User: Which surface of the target does this minibinder cover? The target is a DUF3047 domain-containing protein from Paracoccaceae.

Target: MIKAKLISLLMFLCSWTYIAADQVDFSDGWREQRFSLFSSNEFEPSGEILGIGSDGTVSMFWSRLPARLWGSNQARWDWEVTSSVPPTDLTLKGGDDRNLSVYFVFMPETSIPAANAKLTDLLGDDSARILMYVWGGNHMRGDILPTPYLNELGRTLILRPASTGQASERVNLRTDFQRAFGTEPTGLVGIAISADSDDTDTQIRARVSNLRIETAR

Starting binder: MTKRVRLYAAIVKNLLIAKNAAEVLRDNSGGEVAAAYEKIVDALDYLIIIFAYEVKRHEDDPPTEDDEQ

Predicted complex (target, then binder):
Amino acid sequence: MIKAKLISLLMFLCSWTYIAADQVDFSDGWREQRFSLFSSNEFEPSGEILGIGSDGTVSMFWSRLPARLWGSNQARWDWEVTSSVPPTDLTLKGGDDRNLSVYFVFMPETSIPAANAKLTDLLGDDSARILMYVWGGNHMRGDILPTPYLNELGRTLILRPASTGQASERVNLRTDFQRAFGTEPTGLVGIAISADSDDTDTQIRARVSNLRIETAR
Amino acid sequence: MTKRVRLYAAIVKNLLIAKNAAEVLRDNSGGEVAAAYEKIVDALDYLIIIFAYEVKRHEDDPPTEDDEQ
Repeated sequence: MIKAKLISLLMFLCSWTYIAADQVDFSDGWREQRFSLFSSNEFEPSGEILGIGSDGTVSMFWSRLPARLWGSNQARWDWEVTSSVPPTDLTLKGGDDRNLSVYFVFMPETSIPAANAKLTDLLGDDSARILMYVWGGNHMRGDILPTPYLNELGRTLILRPASTGQASERVNLRTDFQRAFGTEPTGLVGIAISADSDDTDTQIRARVSNLRIETAR
Repeated sequence: MTKRVRLYAAIVKNLLIAKNAAEVLRDNSGGEVAAAYEKIVDALDYLIIIFAYEVKRHEDDPPTEDDEQ
């Protein structure tokens, strides 16, 4: 009887610890990738909150996921845009500014690189697949668009057209991967966040918070 | 392909060669020397993305008079 109560308490405590461990800490293990030698966004990580400023600029803030999360099939986050780019056509190169993109990078488990693998190893592999959730453009929520810079490796999923405001998002990565690529998802190995105002030379003010990576039953 | 895009592509190609060489040197080194080559690999990886983006961004640009030389 005492052993059974202790086991139940330990399983309960482990469950709470597991849930807390799924929360992204933007101050830990995240780093910036520029797309220009001379300019970048301003990323302001503070625990569970990422502040983002983009003033005619584009860059990416990214992290690898630990192996225990590679089987995850659901994500949640909050986002806010207080200064927005204009509505653009996201299917074109040059003129495809968008407020926020949240990228989920997938690779087959047999291709998942060593812990020291670099961003080019992840994104340069033809087996990589990228779901990109967007707040921006002149499209409608639920639209799936090509991703011109990623060719067949990426798909753009519209969550919000260009606007200001705030929202909470919950996405089913498994369902969306299957809709985008026609197969079951591979291992979720990385996440990235970007803002893009460099084509319209405008200003974005935004934040992403409470990003959680989960496995739903 | 424009002259500018060809130069960007040449930069990417040579950065990849340098990254591969630095990875070999890292893998055949130990301690602080291996750690130093890891930093070099990180910097090359960072630069490769920058110039690969420039190639992708401009690959469909129309040629100019200089490009047709």

Reply: The binder's second helix lies across the target's Gln33 to Leu37 stretch, reaching target Lys118 to Asp121 at one end and Lys93 and Tyr149 at the other. All structures and binding outcomes here are computed predictions, not laboratory measurements. Each design mutates the template, meaning the best binder so far.

User: What does phenylalanine in place of Asp45 do?

Reply: Asp45 rests against target Lys118 and hydrogen-bonds to Thr120 and the backbone of Leu119 and Thr120. The design ranks far worse, with no reliable pose. A phenyl ring cannot make those bonds, which probably explains the loss.

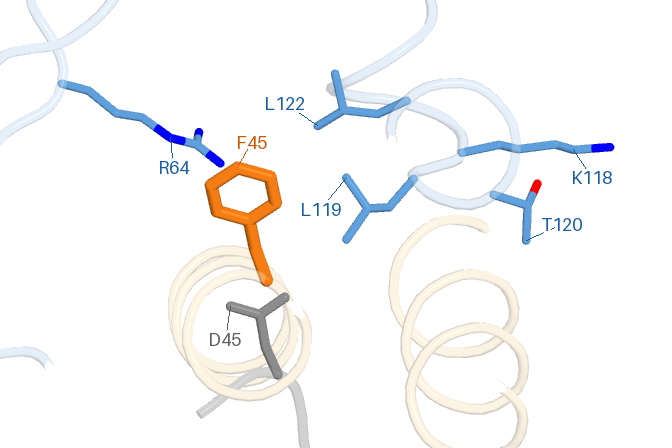
Phenylalanine (orange) in place of Asp45 (gray), with target residues including Lys118, Leu119 and Thr120 in blue. The close-ups each come from a single predicted structure, whose polar contacts are dashed; the text goes by what most predictions agree on, which may be fewer bonds.

User: And asparagine in place of Asp45, leucine in place of Ile50 and arginine in place of Tyr53?

Reply: Besides Asp45's bonds, this involves Ile50, which covers target Arg34 to Leu37, and Tyr53, which meets target Phe35 and Tyr149. The design is predicted to bind far worse. Its placement is uncertain, and no single mutation can be blamed.

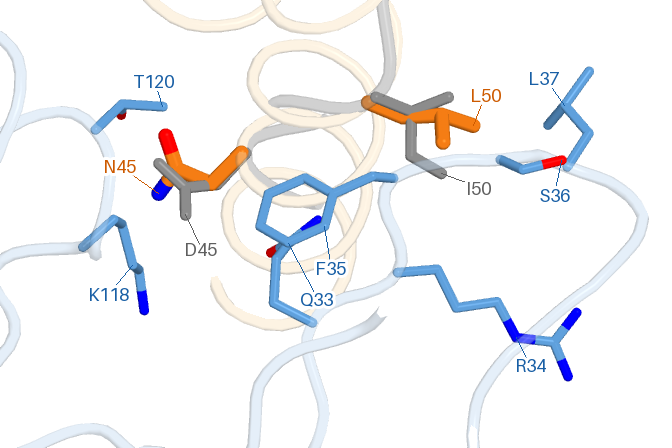
Leucine in place of Ile50 and asparagine in place of Asp45, near target Phe35 and Thr120.

User: What about histidine in place of Phe51?

Reply: Phe51 leans on target Leu37. Histidine comes out far behind in the prediction, without a dependable pose. A smaller, more polar ring presumably suits leucine poorly.

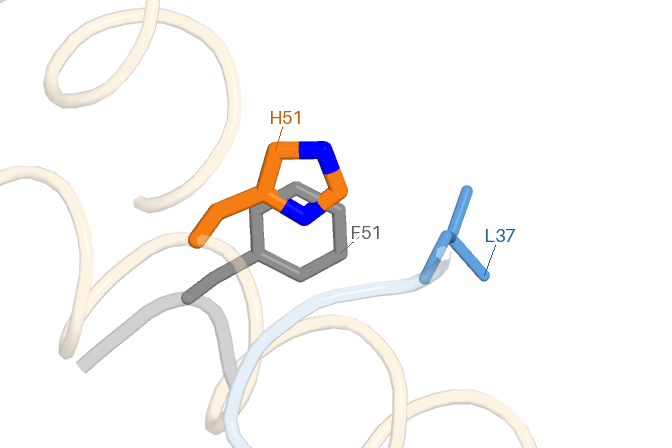
Histidine in place of Phe51, beside target Leu37.

User: Tyrosine in place of Lys19?

Reply: Lys19, on the first helix, hydrogen-bonds to target Thr120 and forms a salt bridge with Asp121. This design ranks better and becomes the template. Tyrosine lies against target Lys118, Thr120 and Asp121 and hydrogen-bonds to Asp121. That broader contact seems to outweigh the packing that binder Asp45 and Ile49 lose on Thr120.

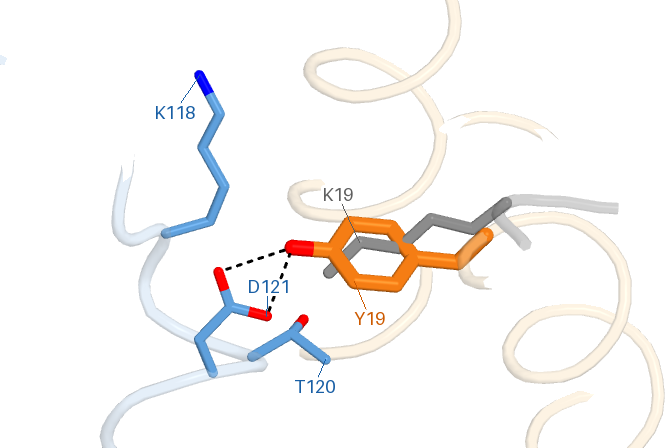
Tyrosine in place of Lys19, with target Lys118, Thr120 and Asp121.

User: How about phenylalanine in place of Tyr19, asparagine in place of Glu23 and asparagine in place of Asp60?

Reply: Tyr19 bonds to target Asp121, Glu23 sits near that same acid, and Asp60 pairs with target Lys93. The design ranks far worse and has no trustworthy pose. Losing the hydroxyl or the salt bridge could contribute.

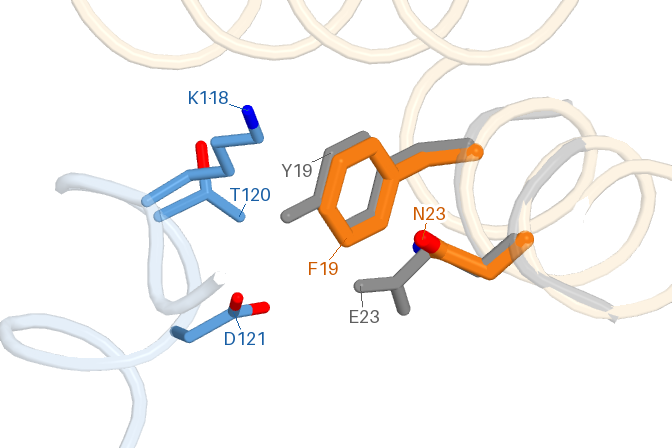
Phenylalanine in place of Tyr19 and asparagine in place of Glu23, near target Asp121.

User: Tyrosine in place of Glu59?

Reply: Glu59 forms a salt bridge with target Lys93. The design is predicted to bind far worse, and its position is unresolved. Neutral tyrosine gives up a charge pair that likely holds this end of the helix.

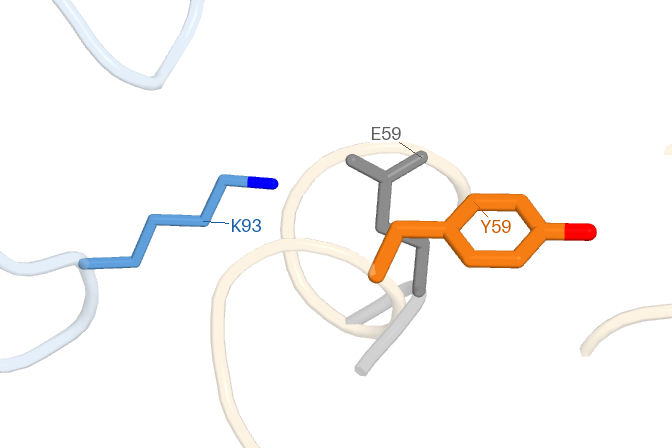
Tyrosine in place of Glu59, beside target Lys93.

User: What happens with isoleucine in place of Tyr53?

Reply: Tyr53 touches the rings of target Phe35 and Tyr149. Isoleucine comes out far behind in the prediction, with no clear binding mode. Although hydrophobic, it may be too short to span both rings.

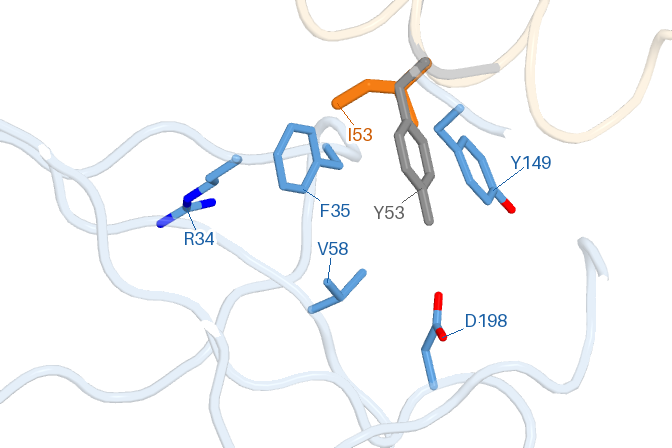
Isoleucine in place of Tyr53, with target Phe35 and Tyr149.

User: And glutamine in place of Glu54?

Reply: Glu54 only grazes target Phe35. The design is predicted to bind better and is the new template. Gln54 hydrogen-bonds to the Phe35 backbone, plausibly because an amide can donate a hydrogen bond where a carboxylate cannot.

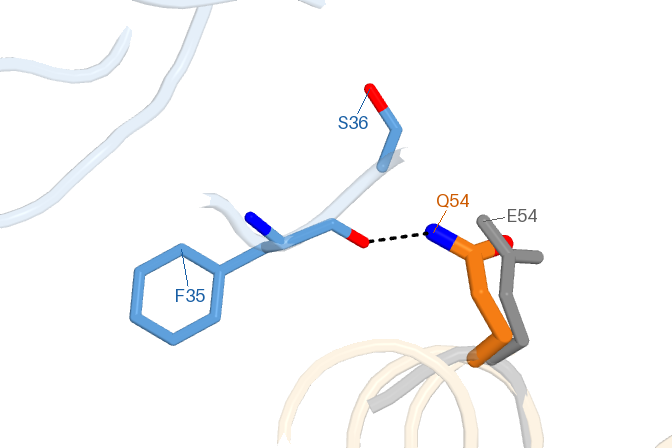
Glutamine in place of Glu54, with target Phe35 and Ser36.

User: Glutamine in place of Glu38, glycine in place of Ile48 and histidine in place of Ile49?

Reply: On the target, Glu38 pairs with Lys118, Ile48 touches Thr120, and Ile49 nestles among Gln33, Phe35 and Leu119. The combination ranks far worse and cannot be placed reliably. Lost charge, lost packing and glycine's tendency to loosen helices are all possible causes.

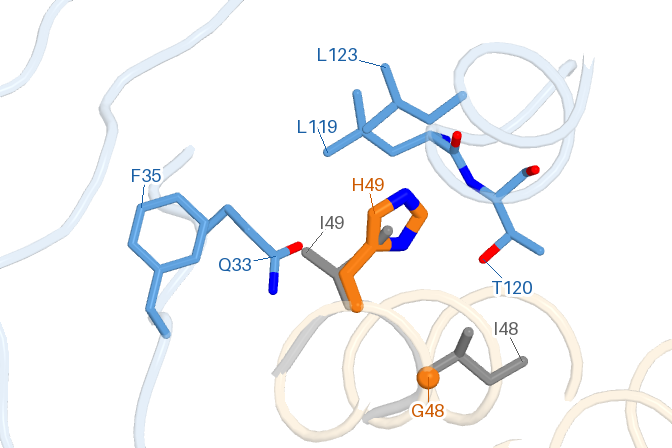
Histidine in place of Ile49 and glycine in place of Ile48, near target Phe35, Leu119 and Thr120.

User: What of glutamine in place of Ile50, valine in place of Tyr53 and tryptophan in place of Gln54?

Reply: All three original residues contact target Phe35. The design is predicted to bind far worse, with no settled pose. The fit around Phe35 probably suffers, though each mutation's share is unknown.

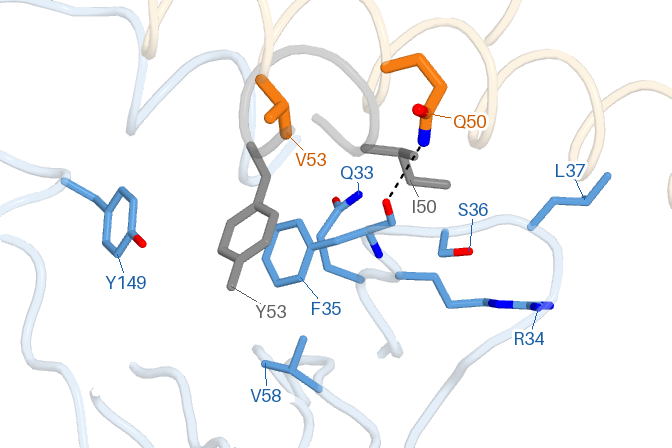
Glutamine in place of Ile50 and valine in place of Tyr53, with target Phe35, Leu37 and Tyr149.

User: Methionine in place of Ile50?

Reply: Ile50 lies along target Arg34 to Leu37. This design ranks about the same, so the template stays. Methionine covers the same residues, suggesting that another hydrophobic chain can serve here.

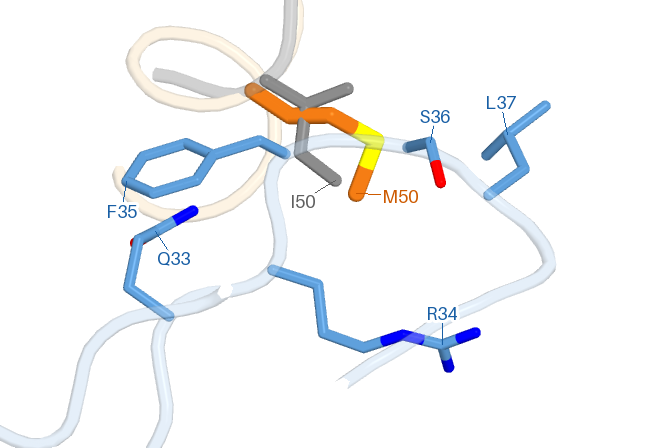
Methionine in place of Ile50, along target Gln33 to Leu37.

User: How about aspartate in place of Glu38, tyrosine in place of Leu47 and phenylalanine in place of Lys56?

Reply: Glu38 pairs with target Lys118, Leu47 brushes target Leu37, and Lys56 contacts target Lys93, Tyr149 and Asn151. The design comes out level in the prediction and is not kept. Asp38 retains the salt bridge, Tyr47 rests on Leu37, and Phe56 meets target Lys93, Pro148 and Tyr149. Added packing may offset losses such as the hydrogen bond to Asn151.

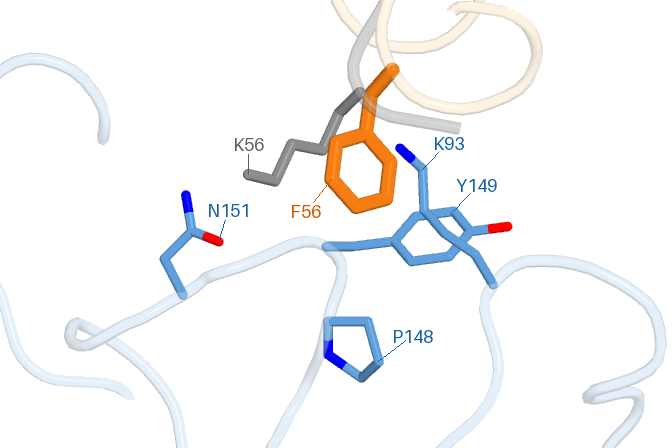
Phenylalanine in place of Lys56, with target Lys93, Pro148, Tyr149 and Asn151.

User: Aspartate in place of Glu23, arginine in place of Tyr53 and serine in place of Lys56?

Reply: Glu23 is near target Asp121, while Tyr53 and Lys56 both touch target Tyr149. This design ranks far worse and lacks a credible pose. Losing Tyr53 is a reasonable suspect, given the isoleucine result, but the other mutations may contribute.

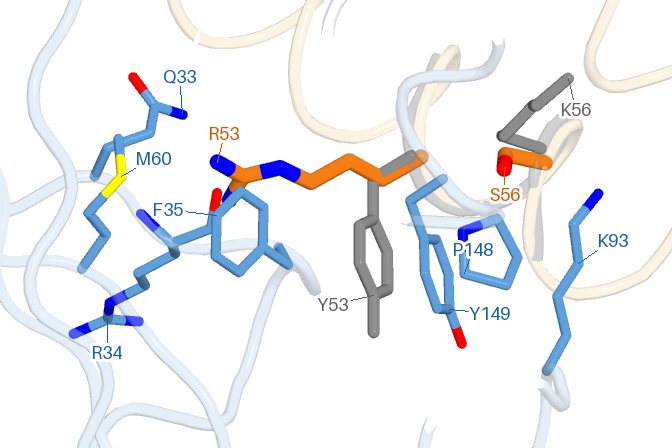
Serine in place of Lys56 and arginine in place of Tyr53, near target Phe35, Lys93 and Tyr149.

User: And lysine in place of Glu23, glutamate in place of Tyr46 and lysine in place of Arg57?

Reply: Glu23 faces the like charge of target Asp121, Tyr46 contacts target Gln33 and Arg34, and Arg57 touches target Tyr149 and pairs with Asp199. The design comes out ahead in the prediction, and all three mutations enter the template. Salt bridges now join Lys23 to Asp121, Glu46 to Arg34, and Lys57 to both target Asp198 and Asp199. Better charge matching is the likely reason, though no mutation can be credited alone.

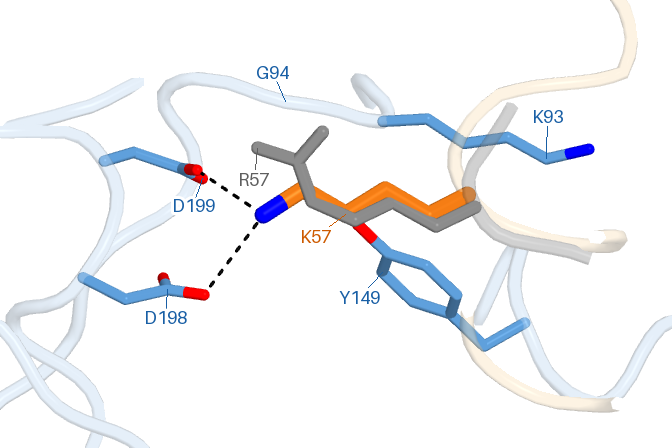
Lysine in place of Arg57, with target Tyr149, Asp198 and Asp199.

User: Tyrosine in place of Phe51?

Reply: Phe51 still rests on target Leu37. Predicted binding is about the same, and the template stands. Tyrosine only skims Leu37, so the contacts do not explain why it is tolerated when histidine is not.

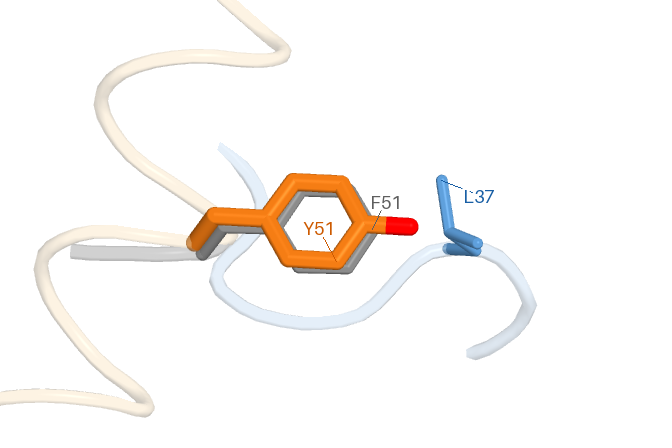
Tyrosine in place of Phe51, beside target Leu37.

User: What does histidine in place of Lys57 do?

Reply: Lys57 touches target Tyr149 and pairs with Asp198 and Asp199. The design ranks about level, so lysine stays. Histidine loses both salt bridges but keeps the Tyr149 contact and adds a hydrogen bond there, which may compensate.

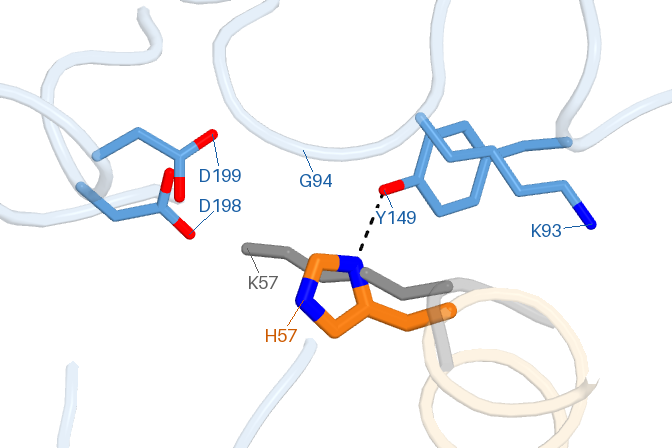
Histidine in place of Lys57, with target Tyr149, Asp198 and Asp199.

User: Aspartate in place of Glu46?

Reply: Glu46 pairs with target Arg34, and its backbone bonds to target Gln33. Aspartate is predicted to bind about equally and is not adopted. It keeps both contacts and adds a hydrogen bond to Gln33, so either acid appears to fit.

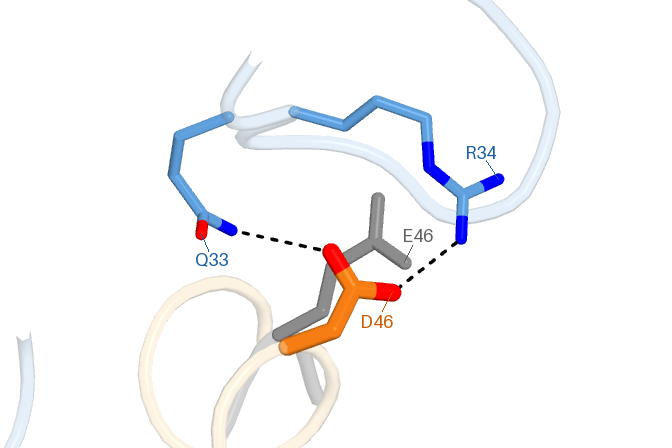
Aspartate in place of Glu46, with target Gln33 and Arg34.

User: Which design is best overall, and what does this target want?

Reply: The template carrying Tyr19, Lys23, Glu46, Gln54 and Lys57 is best, and it ranks far better than the start.

Its sequence: MTKRVRLYAAIVKNLLIAYNAAKVLRDNSGGEVAAAYEKIVDALDELIIIFAYQVKKHEDDPPTEDDEQ

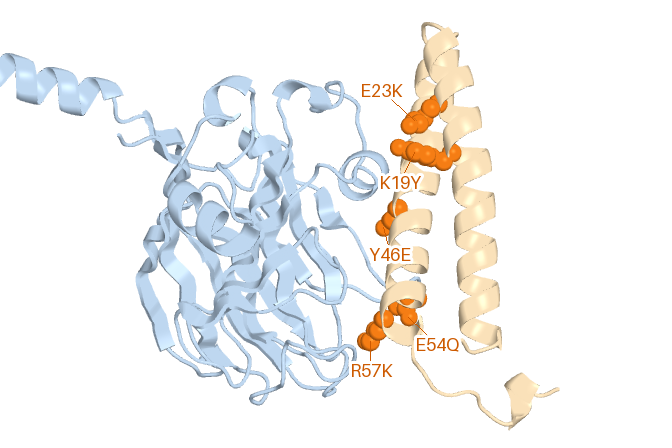
The whole complex, with the target pale blue, the binder pale orange and side chains that differ from the start as orange spheres.

The predictions favor a hydrophobic center on the binder: tyrosine at 53 against target Phe35 and Tyr149, isoleucine or methionine at 50, and phenylalanine or tyrosine at 51 by target Leu37. Around it they favor hydrogen bonds from Asp45 to target Thr120, Gln54 to the target's Phe35 backbone, and Tyr19 to target Asp121.

They also favor matched charges, most clearly Glu59 against target Lys93. Lysine at 23 and an acid at 46 fit that pattern, although their benefit is seen only within a combination, and position 57 accepts histidine as well as lysine. The mutations to avoid are phenylalanine at 45, histidine at 51, isoleucine at 53 and tyrosine at 59, each of which alone is predicted to weaken binding greatly.